User: The target is a Rieske domain-containing protein: MIRAIEFPNPAEFRRQKLPGSFHIDLTQGGPDGAALWFYCPCGCDGPSRIIIGLRGKPASTPSWDWNGSMSEPTLTPSVNQLRCGWHGWLRDGYWEVA

The starting minibinder is: EEDYYSLVLADDEDDDSYTFIVIIDNDDDDDDLDYVTISIYEVDDDEYEFDVYGGYGGDEEYEFKDSKNLPPKLKKLFKKAKKKAKKMLKKLK

Expert: All structures and outcomes here are computed predictions, untested by experiment.

User: The first design makes L9N and Y41K. Binder Leu9, in strand 1, pairs backbones with target Asn80 and touches Leu82, while binder Tyr41, in strand 3, rests on target Pro62. Do these mutations sacrifice binding strength?

Expert: No, predicted strength improves, and this becomes the working design. Asn9 keeps the pairing and adds a hydrogen bond to target Asn80, while Lys41 makes no lasting contact. The polar match may help, though neither mutation is tested alone.

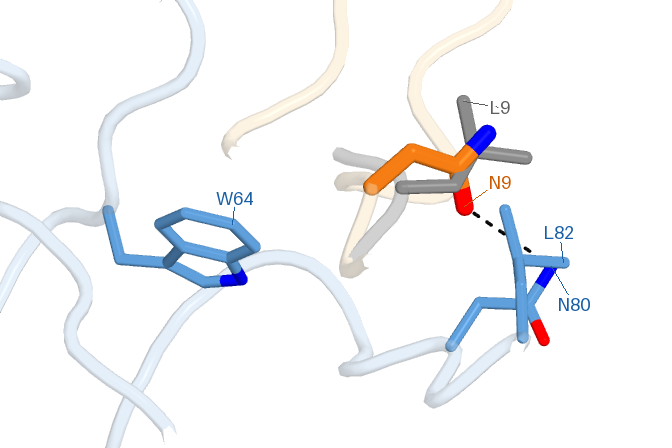
L9N near target Trp64, Asn80 and Leu82, with the old side chain gray, the new one orange and target residues blue. These views use one predicted model apiece and draw its polar contacts as dashes; the discussion ignores those that don't recur across predictions.

User: Next come S6Q, V8T and L33M. In strand 1, Ser6 hydrogen-bonds to target Ser48 and Gln81, and Val8 touches target Ile50, Trp64 and Gln81. Loop residue Leu33 meets target Arg14. Do they hurt binding?

Expert: No, they are predicted to help, and all three join the working design. Gln6 hydrogen-bonds to the backbone of target Arg83, and Met33 also reaches target Trp37. Thr8, shaped like valine, keeps the nonpolar contacts and adds a hydrogen bond to target Gln81. Any of these could contribute.

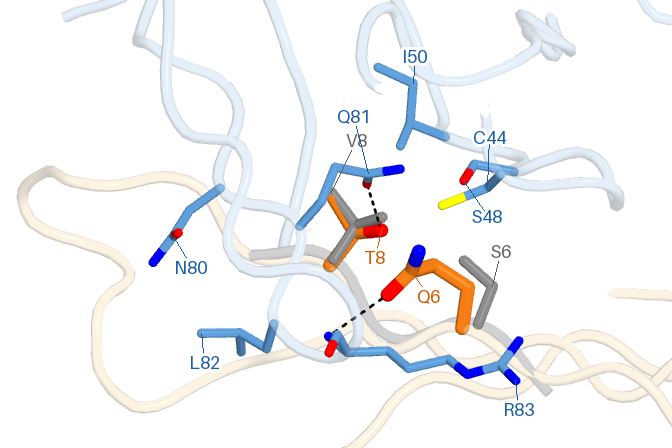
V8T and S6Q near target Ile50, Gln81 and Arg83.

User: Binder Tyr5 contacts target Arg83, Ile21 in strand 2 touches target Trp37, and Thr37 in strand 3 hydrogen-bonds to target Arg49. Should I expect Y5F, I21L and T37D to boost binding?

Expert: No, expect essentially no change, so the working design stays. Leu21 extends to target Pro47, Ser48 and Arg49, and Asp37 forms a salt bridge with that arginine, but Phe5 loses the backbone hydrogen bond to target Arg83. Gains and losses may cancel.

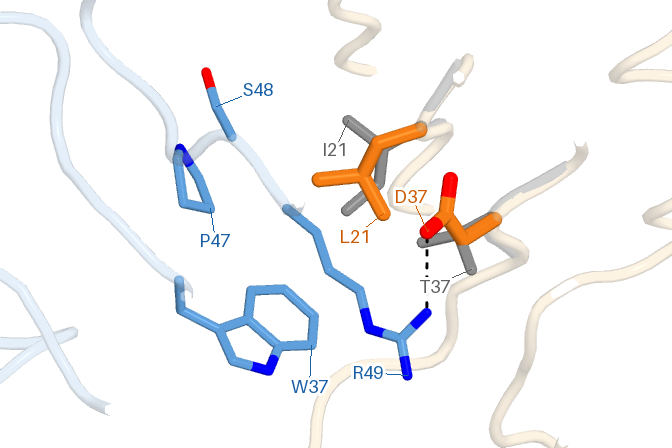
I21L and T37D near target Trp37, Pro47 and Arg49.

User: Binder Tyr4 lies against target Cys44, Gly46 and Arg83, hydrogen-bonding to the glycine's backbone. Binder Ile23 touches target Pro47. Will Y4L and I23D let the binder engage more strongly?

Expert: No, far less strongly in the prediction, so both are dropped. Leu4 touches only target Asp45, and Asp23 has no stable partner. Leucine's side chain cannot hydrogen-bond, and aspartate is a poor match for a proline ring, so either could be responsible.

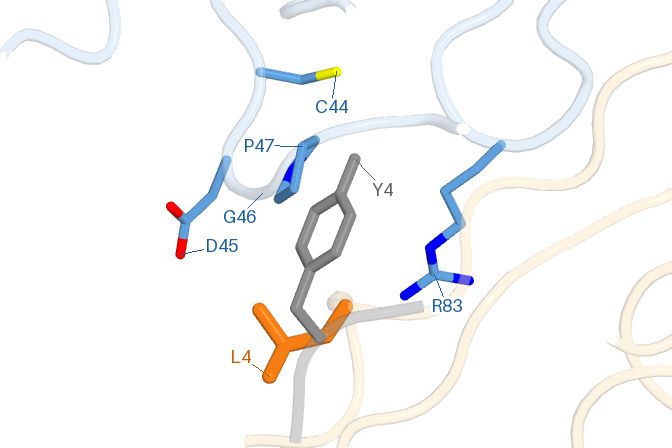
Y4L near target Cys44, Asp45 and Gly46.

User: Consider E63K. The binder's loop glutamate forms a salt bridge with target Arg49 and contacts Gln28 and Gly29. Does the mutation raise, lower or preserve binding?

Expert: It raises predicted binding and enters the working design. Lys63 lies against target Thr27, and its backbone hydrogen-bonds to target Arg49. The salt bridge appears dispensable, though the contacts do not clearly explain the gain.

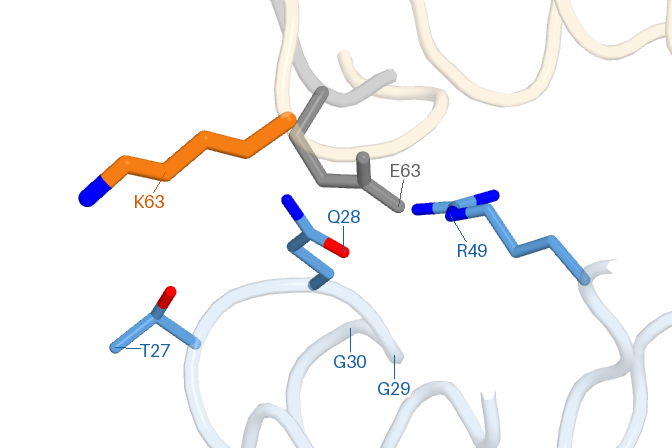
E63K near target Thr27, Gln28 and Arg49.

User: Binder Tyr53, in strand 4, touches target Ile51 and Ser60. Does Y53F sacrifice strength?

Expert: No, modelled strength is preserved, and the working design keeps tyrosine. Phe53 holds both contacts and adds target Thr61, suggesting that the hydroxyl matters little.

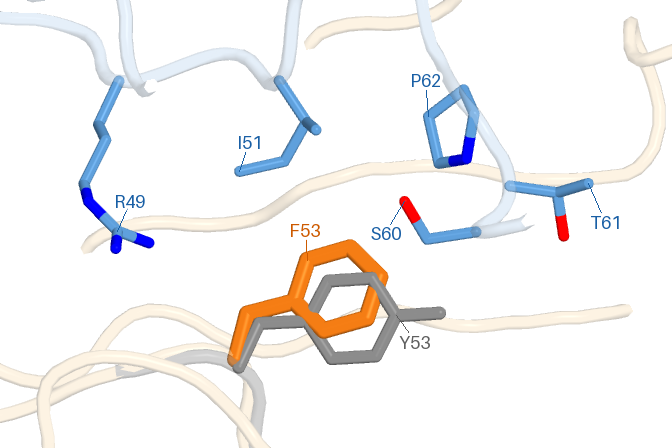
Y53F near target Ile51, Ser60 and Thr61.

User: Binder Leu7 pairs backbones with target Leu82 and leans against it, while the binder's loop residue Asp31 grazes target Arg14. Do L7K and D31M hurt binding?

Expert: Yes, predicted binding suffers greatly, and neither is kept. The binder can no longer be placed reliably, so its new contacts are unknown. Putting a charge against target Leu82 is a plausible cause, but D31M cannot be excluded.

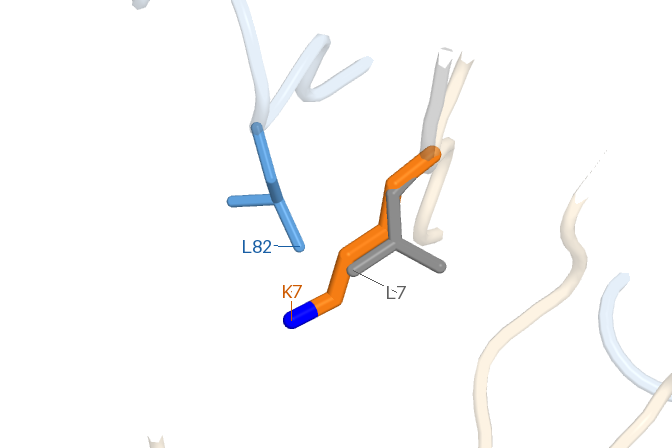
L7K near target Leu82.

User: Binder Gln6 contacts target Gln81 and Arg83, and Glu61 in strand 5 brushes target Gln28. Binder Phe64 covers target Gln28, Gly29, Gly30 and Ile51. Should I expect a boost from Q6G, E61V and F64V?

Expert: No, expect a steep decline, so the working design stands. Gly6 hardly reaches the target, neither valine holds a contact, and binder Tyr4 loses its hydrogen bond to target Gly46. Lost packing and a more flexible strand may both contribute.

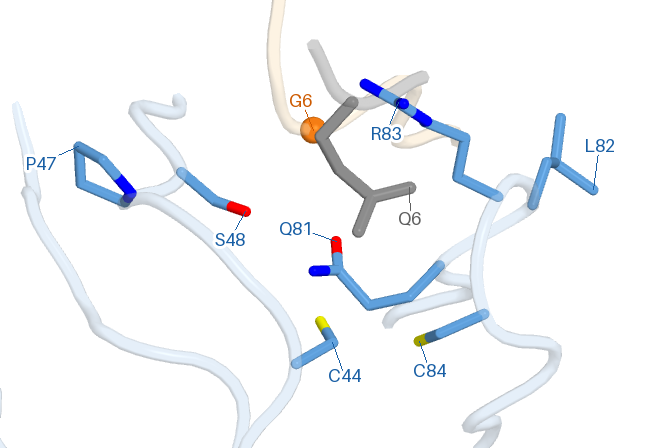
Q6G near target Ser48, Gln81 and Arg83.

User: Binder Asp12, in a loop, forms a salt bridge with target Lys57 and touches Pro77. Will D12L make the binder engage more strongly?

Expert: No, it is predicted to engage much less strongly, and Asp12 stays. Leucine keeps neither contact, and some distant contacts shift too. The lost charge pair is the likely cause.

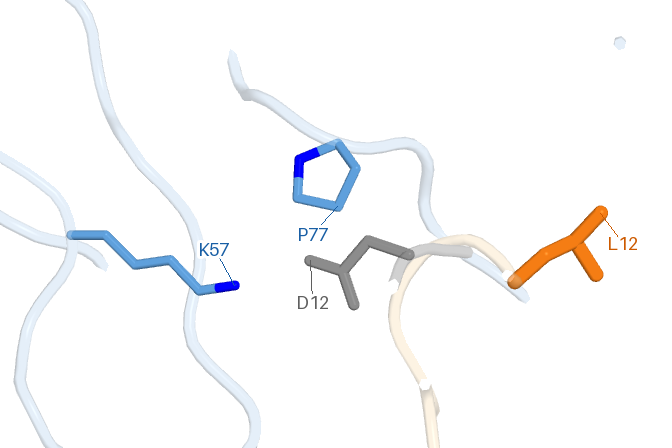
D12L near target Lys57 and Pro77.

User: Consider A10W, K41N and K63H. Binder Ala10 sits against target Trp64 and Pro77, Lys41 skims target Thr61, and Lys63 contacts target Thr27 and Arg49. Do they raise, lower or preserve binding?

Expert: They sharply lower computed binding and are discarded. Trp10 adds target Pro62 and Ser63, Asn41 changes little, and His63 shifts to target Gln28. Binder Asp12 loses its salt bridge, perhaps displaced by the bulky tryptophan, although that mutation is not isolated.

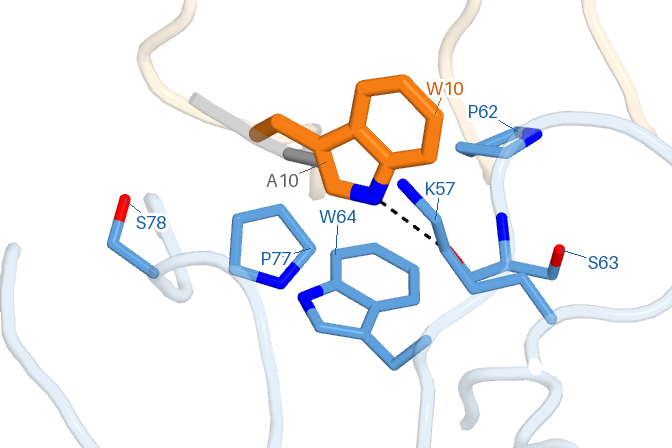
A10W near target Lys57, Pro62, Trp64 and Pro77.

User: Binder Asp14, in a loop, also pairs with target Lys57, and Tyr35 in strand 3 rests on target Trp37. Do D14A and Y35M sacrifice strength?

Expert: Yes, much predicted strength is lost, so neither carries forward. Ala14 loses the salt bridge, while Met35 still touches the tryptophan. The missing charge, the missing aromatic ring or both could explain it.

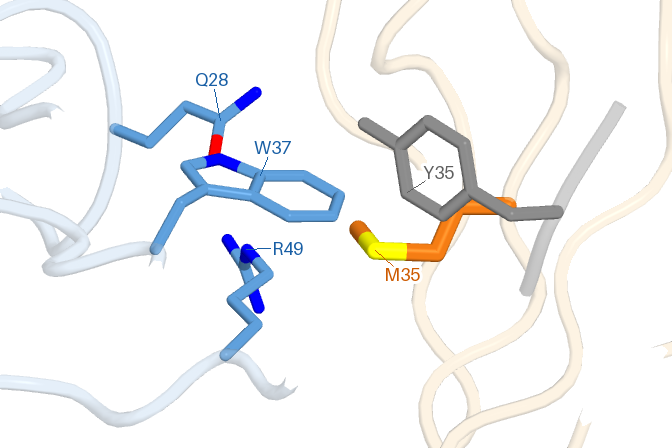
Y35M near target Gln28, Trp37 and Arg49.

User: Binder Thr8 contacts target Ile50, Trp64 and Gln81, binder Asp11 touches target His87, and Lys41 grazes target Thr61. Do T8P, D11E and K41S hurt binding?

Expert: Yes, the predicted harm is large, and the working design is unchanged. No reliable bound arrangement emerges. Proline lacks a backbone amide hydrogen and may distort strand 1 where it pairs with the target, though the other mutations could contribute.

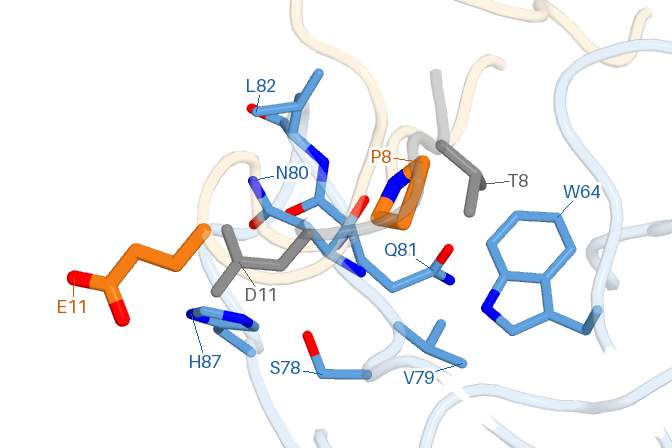
T8P and D11E laid onto the earlier design's pose, near target Trp64, Gln81 and His87.

User: Binder Gln6 hydrogen-bonds to target Arg83, and binder Thr37 and Lys63 both do so to target Arg49. Should I expect Q6W, T37M and K63R to boost binding?

Expert: No, expect a large decline, and none is adopted. All those hydrogen bonds disappear: Trp6 moves to target Asp45 and Gly46, Met37 merely rests on target Arg49, and Arg63 brushes target Gly30. Binder Tyr4 also loses its hold on target Gly46, possibly crowded out by tryptophan.

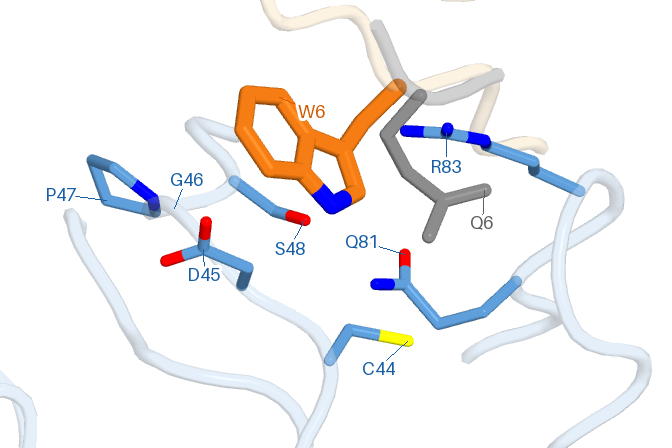
Q6W near target Asp45, Gly46 and Arg83.

User: The binder's loop residue Phe64 spans target Gln28 through Gly30 and Ile51. Will F64I alone let it engage more strongly?

Expert: No, less strongly by prediction, so Phe64 remains. Ile64 touches only target Gly29, and binder Lys63 loses its hydrogen bond. A flat ring probably covers this glycine-rich loop better than a branched chain.

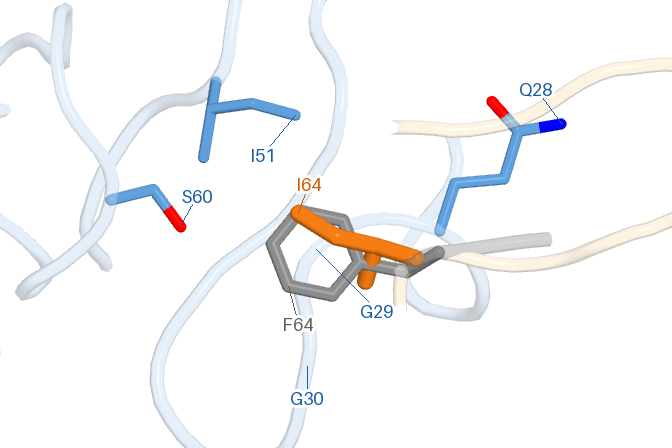
F64I near target Gln28, Gly29, Gly30 and Ile51.

User: Consider I21L, Y35E and G54M. Binder Ile21 and Tyr35 touch target Trp37, and Gly54 in strand 4 just reaches target Arg49. Is binding raised, lowered or preserved?

Expert: Modelled binding is greatly lowered, and all three are left out. Leu21 spreads as before, Glu35 still touches the tryptophan and gains a salt bridge to target Arg14, and Met54 finds no consistent partner. Since I21L appears in an earlier neutral design, suspicion falls on the lost ring or the replaced glycine.

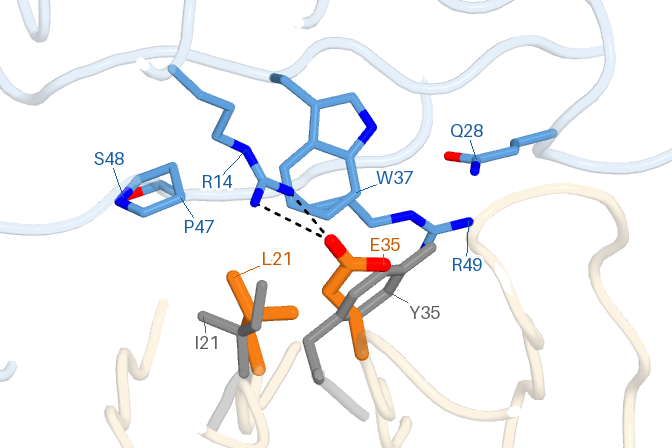
I21L and Y35E near target Arg14, Trp37 and Arg49.

User: D12E lengthens the binder aspartate that contacts target Lys57 and Pro77. Does it sacrifice strength?

Expert: Yes, predicted strength falls steeply, and aspartate is retained. Glu12 loses the salt bridge and only skims target Pro77, Ser78, His87 and Trp89. Together with D12L, this suggests that both charge and length matter.

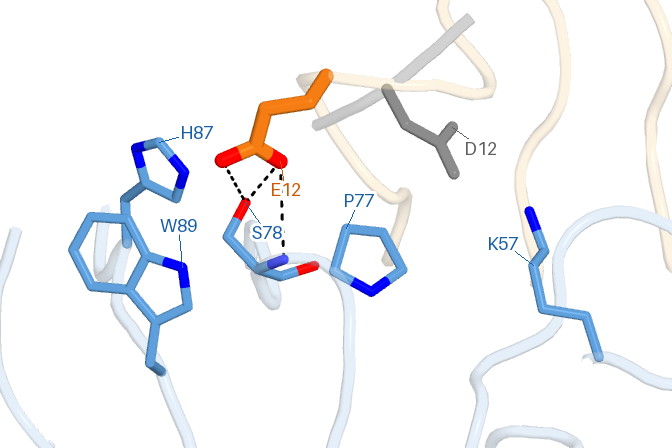
D12E near target Lys57, Pro77 and His87.

User: Which design is best overall?

Expert: The working design with S6Q, V8T, L9N, L33M, Y41K and E63K has a confidently modelled interface and is predicted to bind far better than the start: EEDYYQLTNADDEDDDSYTFIVIIDNDDDDDDMDYVTISIKEVDDDEYEFDVYGGYGGDEEYKFKDSKNLPPKLKKLFKKAKKKAKKMLKKLK

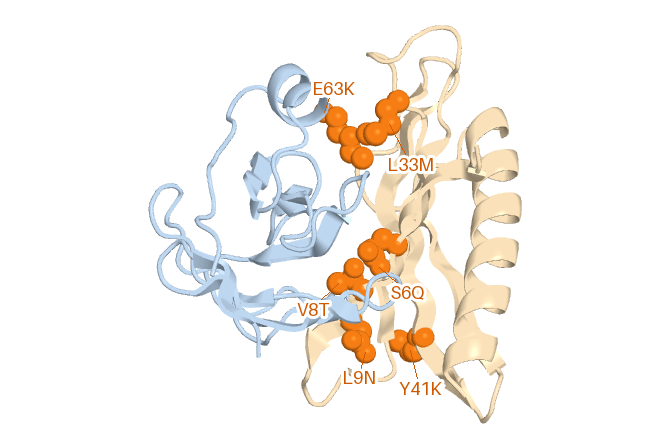
The final complex, with the target pale blue, the binder pale orange and side chains that differ from the start as orange spheres.

User: What does this target want from a binder?

Expert: The predictions favor a strand paired with target Asn80 and Leu82. Along it, they favor hydrogen-bonding side chains at binder positions 4, 6, 8 and 9, nonpolar Leu7 and small Ala10, with aromatic Tyr35 on strand 3 against target Trp37. That evidence comes from grouped mutations. Single mutations support binder Asp12 beside target Lys57, a ring at binder position 64 and lysine over glutamate at 63, while either tyrosine or phenylalanine serves at 53.

They argue against lengthening or neutralizing binder Asp12 and against shrinking Phe64. Less certainly, they disfavor proline, glycine or tryptophan in the pairing strand, charges at binder positions 7 and 23, and loss of the Asp14 salt bridge.